How can a binder grip a surface where oily side chains lie among charged ones? Covering hydrophobic groups is usually favorable, but taking water away from a charge has a cost unless a partner makes up for it. That is the problem facing this 116-residue nanobody at a site of strands and loops on a TrkA domain protein from Actinomycetes.

Target sequence: MGHGIKVTELFGIGTKYEIACSRQQRLAVVHLKDGRRELYAFEAGGNADEPSAVIHLDEEEARRVAAVLLGTYFQD

Starting nanobody: QLQLVESGGGLVQAGGSMRLSCAASGTIGIYIMGWHRQAPGKQRELVAVIFRGITDYDDSVKGRFTISRDNTKNTVYLQMNSLKVEDTAVYYCAASFIPASSEIYWGQGTQVTVSS

Structure prediction before any mutation:
């Protein structure tokens, strides 16, 4: 189930998930233990120390992003 | 490469207080920042961590030590109250890099000595 996703525990802080994407891009998602999420985007050939974007999400925002990505978001 | 410089160590009497500072050479926002300590003849141990306002502490220092950070100054602090002789150690600032979980940057350490 976690095949292709690298999972790392972050010392009393939360959990990091790393997803390799197409075109040599990467996403890292951090689930903080207080329920917040952070998304780190990395461009192909980019410096691993310099994500191209950092997005902060609460739980509700994360649910919306997930629904849109999966095509399950409905406005009615 | 992130560089860390600790300051504020020294000699203090048991029951006293001391504040350690750790100045970073760059932005610390994507690092888990922490303090470790190493007493004579013992292994280095984690004391406190902070990331995004989330903190955690070793049981031996809970209620006595407080970690904090000032992102505008790229500085992390350790406020140590109610110091005990057992707190005597070299204290190290550490940065754990979020994009690469295996890489830890260390300072050179500052000695804290608690006399009875």

All structures and binding changes here are computed predictions, not measurements. Numbering runs sequentially along each chain rather than by an antibody scheme, and each candidate replaces binder residues in the best design so far.

## Candidate 1: R52Q

Which binds more strongly, the starting design or its CDR2 variant R52Q? Neither; they are predicted to be equivalent, so Arg52 stays.

Arginine lies against target Leu32, forms a salt bridge with Glu38 and makes a backbone hydrogen bond to Arg36. Glutamine keeps the backbone bond and still touches Glu38, while binder Ala100 meets target Ala48. The salt bridge seems dispensable.

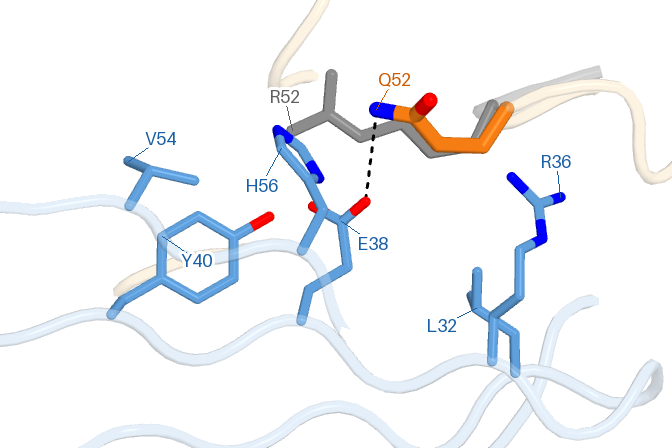
R52Q near target Leu32, Arg36 and Glu38, with the old side chain gray, the new one orange and target residues blue. In every panel, a dashed line is a polar contact in that particular model; only those that persist from model to model count as bonds in the text.

## Candidate 2: F51E and S101P

Do F51E in CDR2 and S101P in CDR3 make a better or a worse binder? A far worse one, by prediction, and both are dropped.

Binder Phe51 rests on target Ile13 and Leu32, whereas Ser101 only grazes target Lys16. The variant cannot be placed reliably. Putting a charge against hydrophobic residues is a plausible cause, though proline may also distort CDR3.

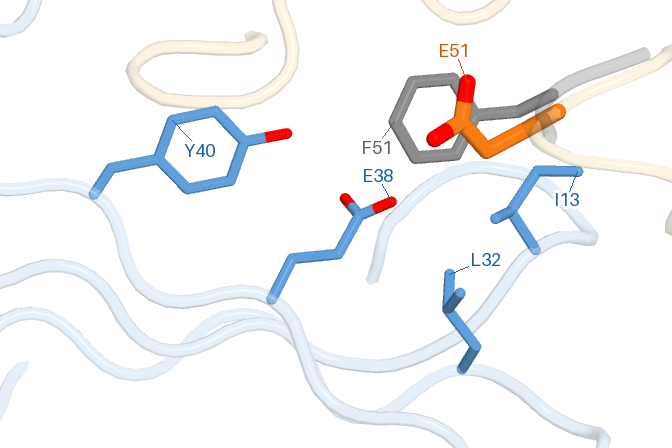
F51E beside target Ile13, Leu32, Glu38 and Tyr40.

## Candidate 3: V49W

How does V49W in CDR2 rate as a modification? Very harmful to predicted binding, so Val49 remains.

The small valine sits against target Ile13. Tryptophan yields no dependable model of the complex, perhaps because its double ring, though hydrophobic, is too large for the space.

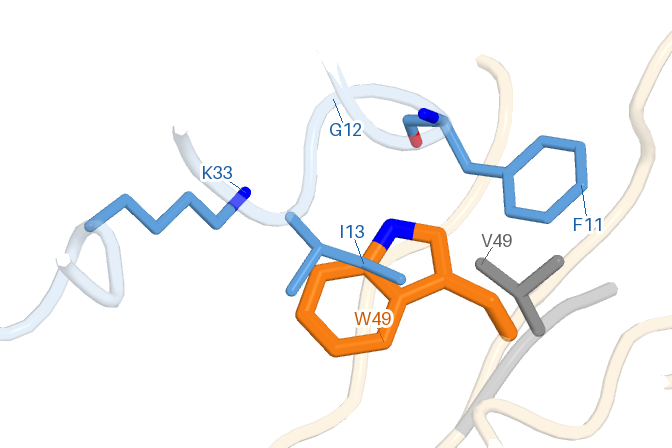
V49W with target Phe11, Gly12, Ile13 and Lys33.

## Candidate 4: S96Y

Is S96Y in CDR3 a good or a bad idea for binding? A good one: predicted affinity rises, and this becomes the best design so far.

Serine hardly reaches target Phe11, but tyrosine settles against it, and that aromatic contact probably explains the gain. Elsewhere, binder Asp56 gains a hydrogen bond to the backbone of target Gly12, binder Ile32 leaves target Ile13, and binder Glu103 comes near the like charge of target Asp49.

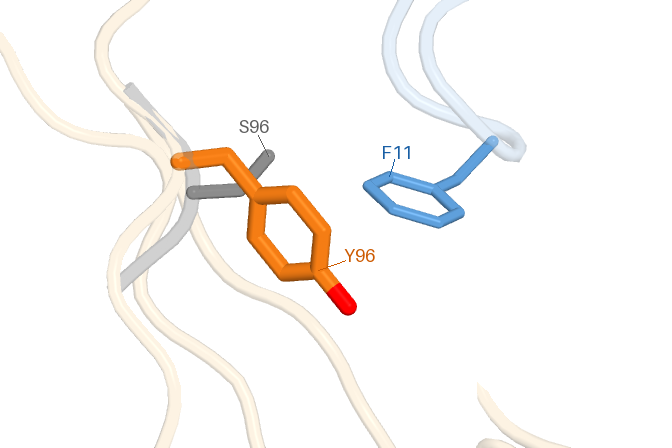
S96Y next to target Phe11.

## Candidate 5: F97H

True or false: F97H in CDR3 boosts affinity? False; predicted affinity stays level, and Phe97 is kept.

Phenylalanine leans on target Ala48 and Asp49. Histidine keeps the Asp49 contact and hydrogen-bonds to its backbone, apparently an even trade on this target loop.

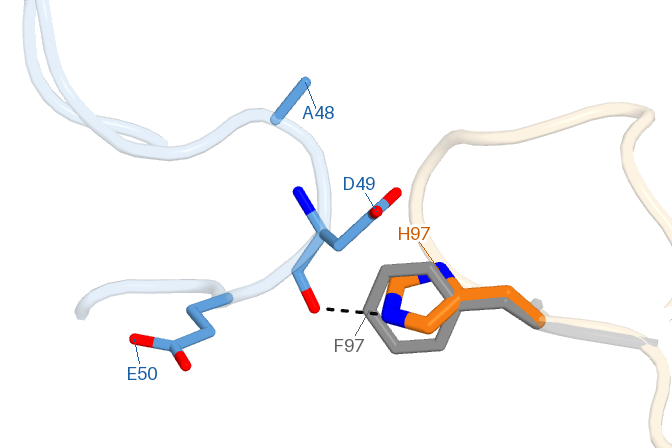
F97H by target Ala48, Asp49 and Glu50.

## Candidate 6: E103R

Which binds more strongly, the CDR3 variant E103R or the best design so far? They look equivalent in the prediction, so Glu103 stays.

Arginine turns a like-charge encounter with target Asp49 into a salt bridge. Water may screen this pair enough that neither repulsion nor attraction counts for much.

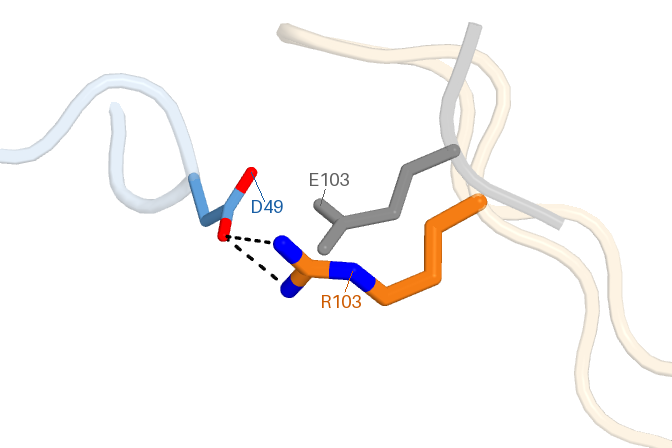
E103R alongside target Asp49.

## Candidate 7: F97P

Does F97P turn this into a better or a worse binder? Neither; it is predicted to stay comparable and is set aside.

Proline gives up the phenyl ring's hold on target Ala48 and Asp49, merely brushing Lys16 and Asp49. New hydrogen bonds, from binder Arg52 to target Tyr40 and binder Tyr105 to target Asp49, may compensate, as may binder Glu103 parting from Asp49.

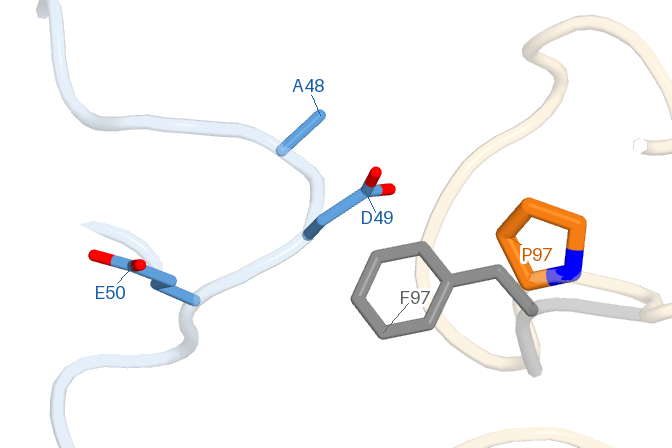
F97P near target Ala48, Asp49 and Glu50.

## Candidate 8: R52E and I54W

How do R52E and I54W, both in CDR2, rate together? Very harmful to modelled binding, and neither is kept.

Binder Arg52 pairs with target Glu38, and binder Ile54 nestles among target Ile13, Leu32, Lys33 and Asp34. No trustworthy arrangement emerges for the variant. Glutamate could repel Glu38 and tryptophan could crowd its neighbors, but the effects cannot be separated.

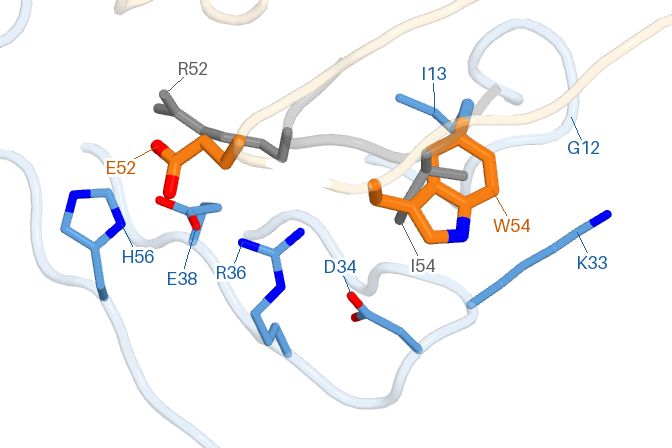
R52E and I54W amid target Ile13, Lys33, Asp34, Arg36 and Glu38.

## Candidate 9: F97V and S101K

Is pairing F97V with S101K a good or a bad idea? Neither, really. Predicted binding holds steady, and the pair is left behind.

Valine only skims target Ala48 and Asp49, where phenylalanine rests, and lysine loses the hydrogen bond that serine now makes to target Glu18. Binder Ile30 and Tyr105 gain contacts with Asp49, possibly offsetting those losses.

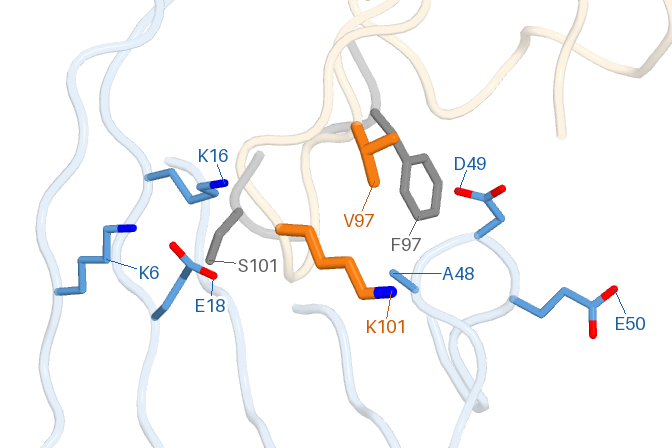
F97V and S101K with target Lys16, Glu18, Ala48 and Asp49.

## Candidate 10: F97N and S101G

True or false: F97N with S101G raises affinity? False; computed affinity is about the same, so neither carries forward.

Asparagine retains only a faint touch on target Asp49, and glycine lacks the hydroxyl for serine's bond to target Glu18. Neither original side chain appears essential.

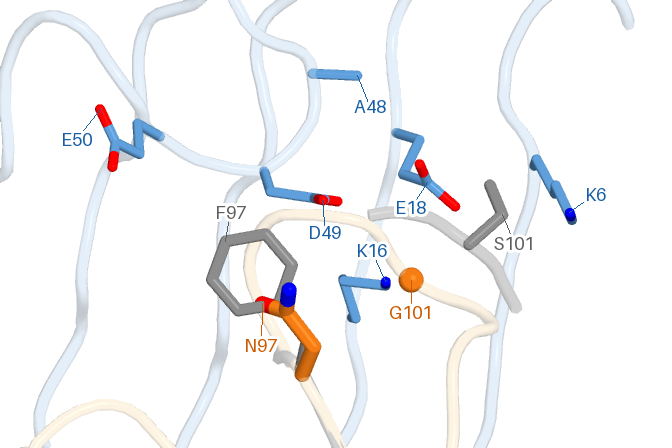
F97N and S101G near target Lys16, Glu18 and Asp49.

## Candidate 11: I54A and S101R

Which binds more strongly, the variant with I54A and S101R or the best design so far? The latter, by prediction, and it keeps its place.

Alanine still reaches target Ile13 but lets go of Leu32, Lys33 and Asp34, and binder Arg52 also loses Leu32. Arginine at 101 forfeits the bond to target Glu18. Since other candidates tolerate that loss, the smaller residue at 54 is the likelier cause, though it is not tested alone.

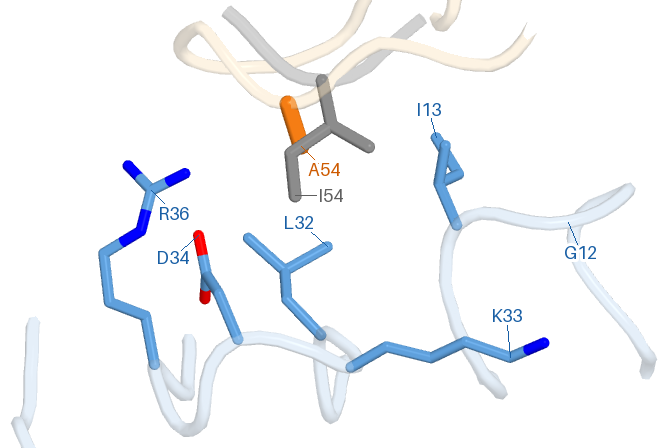
I54A among target Ile13, Leu32, Lys33 and Asp34.

## Candidate 12: I54R

Does I54R give a better or a worse binder? A far worse one in the prediction, so Ile54 stays.

The variant's position on the target is too uncertain to read contacts from. Arginine might have paired with target Asp34, but it brings a long, charged chain to where isoleucine covers Ile13 and Leu32, beside positive Lys33. That is probably a poor match.

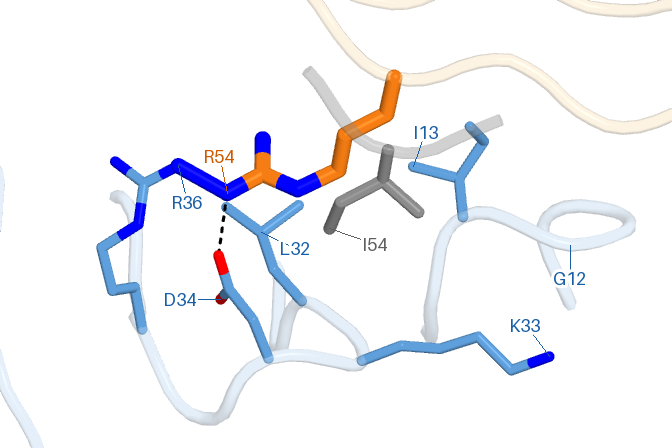
I54R beside target Ile13, Leu32, Lys33 and Asp34.

## Candidate 13: I54L

How does I54L rate? Most likely neutral, according to the prediction, and it is not adopted.

Leucine touches target Ile13, Leu32, Lys33 and Asp34 just as isoleucine does, while binder Ile32 gains contact with Ile13 and binder Val49 loses it. Size and hydrophobicity seem to matter more here than branching.

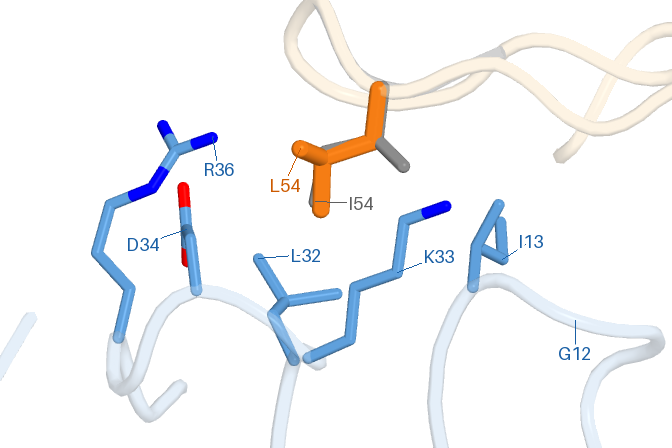
I54L with target Ile13, Leu32, Lys33 and Asp34.

## Candidate 14: R52Y

Is R52Y a good or a bad idea for binding? A bad one; predicted binding drops, and Arg52 remains.

Tyrosine keeps the backbone bond to target Arg36 and contact with Glu38, but loses the salt bridge and Leu32. Glutamine loses the same things without penalty, so these contacts do not explain the drop. The rigid ring may simply fit less well.

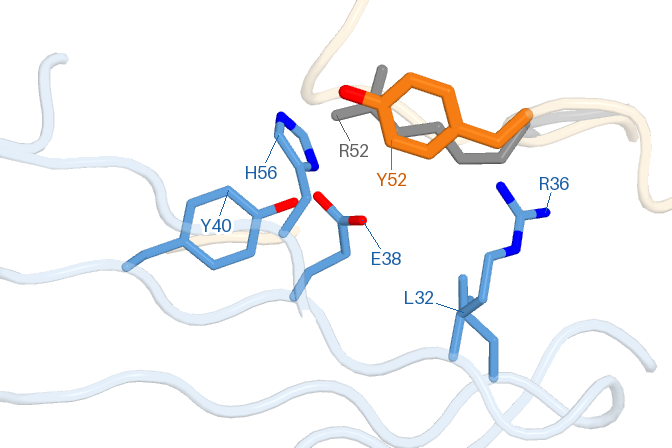
R52Y by target Leu32, Arg36 and Glu38.

## Candidate 15: I30L

True or false: I30L in CDR1 boosts affinity? True; predicted affinity goes up, making this the best design so far.

Isoleucine scarcely meets target Asp49, whereas leucine lies against Tyr40. Moving the branch point apparently lets an equally sized side chain reach the aromatic ring.

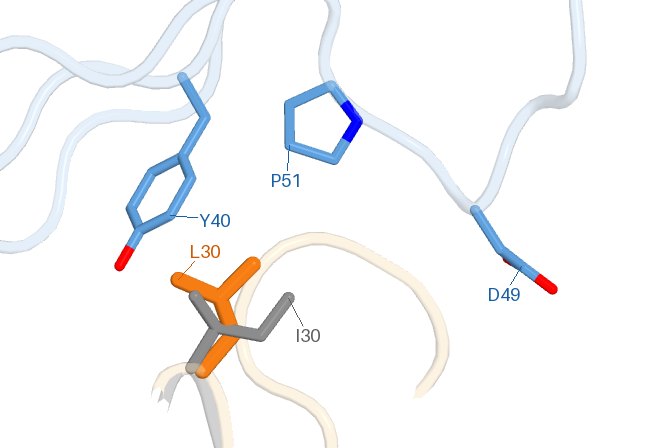
I30L near target Tyr40, Asp49 and Pro51.

## Candidate 16: L30M and S101Y

Which binds more strongly, the variant with L30M and S101Y or the best design so far? Neither has a predicted edge, so Leu30 and Ser101 stay.

Methionine loosens the contact with target Tyr40. Tyrosine spreads over target Thr8, Leu10 and Phe11, whereas serine here only grazes Lys16 and Asp49. A loss and a gain may be cancelling.

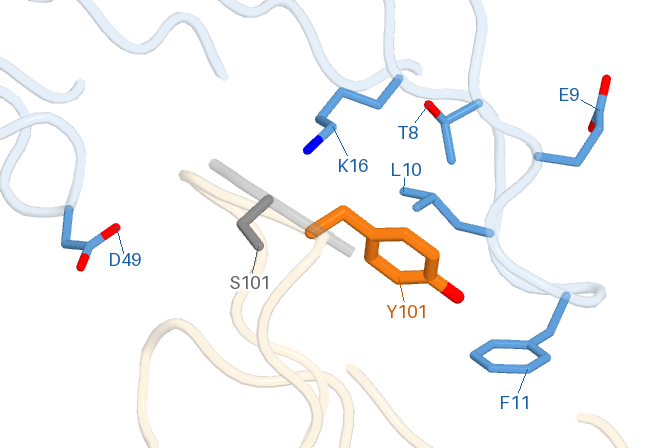
S101Y with target Thr8, Leu10, Phe11 and Lys16.

## Candidate 17: P99R

Does P99R in CDR3 make a better or a worse binder? A worse one, as modelled, so Pro99 is retained.

Proline fits against target Tyr40, Phe42 and Pro51. Arginine keeps only Phe42 of these and adds a backbone hydrogen bond to Lys16. Binder Leu30 and Arg52 lose target Tyr40 and Leu32, respectively. The disturbed packing seems to outweigh the gains, which include polar links from binder Thr55 and Asp56 to target Lys33.

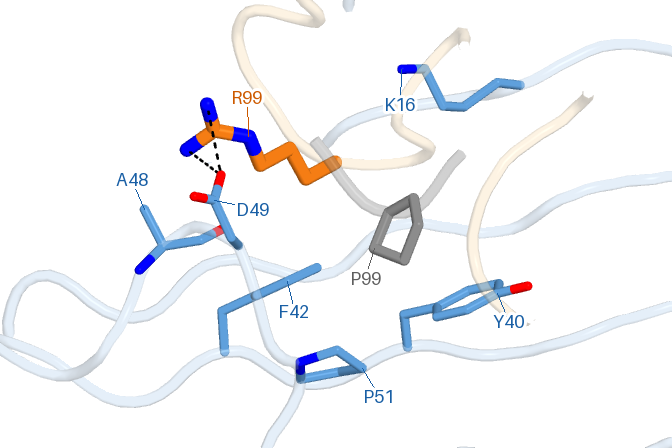
P99R amid target Lys16, Tyr40, Phe42 and Pro51.

## Candidate 18: I98V

How does I98V in CDR3 rate? Beneficial to predicted binding, and it joins the best design so far.

Both residues touch target Tyr40 and make a backbone hydrogen bond to Lys16, so the local contacts do not explain the gain. The smaller valine may let the binder reseat: its Tyr96 hydrogen-bonds to target Lys16, its Ile32 regains target Ile13, and its Asp56 trades target Gly12 for a salt bridge with Lys33. Binder Leu30 and Leu46, however, lose target Tyr40 and Phe11, respectively.

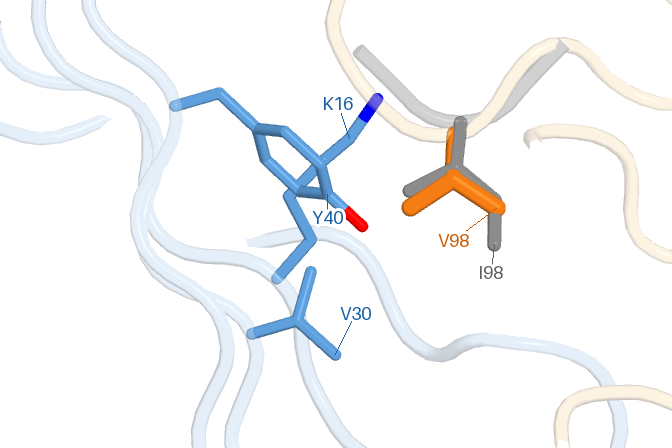
I98V beside target Lys16, Val30 and Tyr40.

## Candidate 19: I50T and D56V

Are I50T and D56V, both in CDR2, a good or a bad idea together? A good one; computed affinity rises, and both carry forward.

Position 50 only brushes target Ile13 either way. Valine at 56 gives up the salt bridge to target Lys33, keeps Gly12 and adds Ile13, while binder framework residue Leu46 returns to target Phe11. Better hydrophobic coverage is a reasonable explanation, but neither replacement can be credited alone.

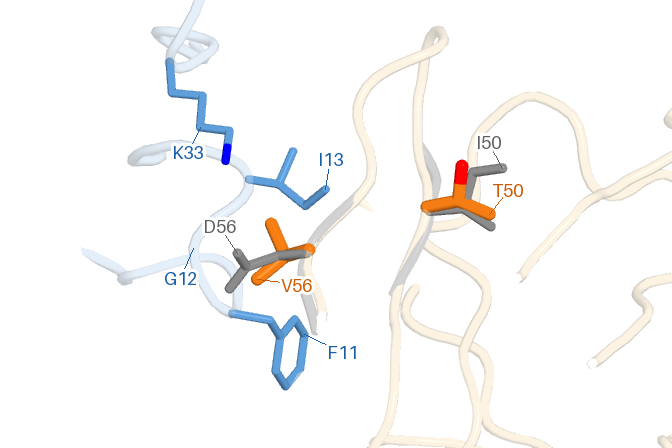
I50T and D56V near target Phe11, Gly12, Ile13 and Lys33.

## What this target wants

The best design overall is candidate 19, which carries I30L, I50T, D56V, S96Y and I98V and is predicted to bind far better than the start.

Final sequence: QLQLVESGGGLVQAGGSMRLSCAASGTIGLYIMGWHRQAPGKQRELVAVTFRGITVYDDSVKGRFTISRDNTKNTVYLQMNSLKVEDTAVYYCAAYFVPASSEIYWGQGTQVTVSS

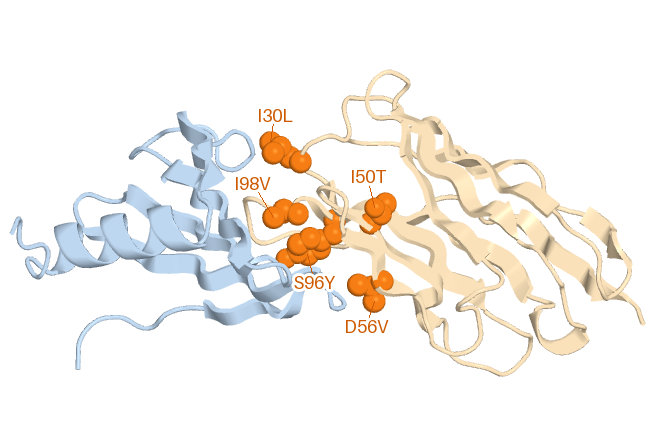
The final complex, with the target pale blue, the binder pale orange and side chains that differ from the start as orange spheres.

The predictions favor close hydrophobic coverage of target Leu10, Phe11, Ile13 and Leu32. Binder Ile32, Val49, Phe51, Ile54, Val56 and Tyr96 supply much of it, with Leu46 and Ile104 also meeting Phe11. The preferred side chains are aromatic at 51 and 96, compact at 49, and isoleucine or leucine at 54.

Around target Tyr40 and Phe42, the predictions favor valine at binder position 98 and proline at 99. Leucine is preferred to isoleucine at 30, although its Tyr40 contact does not persist in the final model. Backbone hydrogen bonds tie binder Val98 and Ala100 to target Lys16, binder Ser101 to target Glu18, and binder Arg52 to target Arg36. Position 52 accepts flexible, polar arginine or glutamine, and positions 97, 101 and 103 tolerate considerable variety.

The replacements to avoid are tryptophan at 49, tyrosine at 52, and arginine at 54 or 99. Glutamate at 51 or 52 and alanine or tryptophan at 54 are also suspect, though they appear only in pairs. On this surface, predicted binding seems to depend more on well-fitted nonpolar contact than on salt bridges.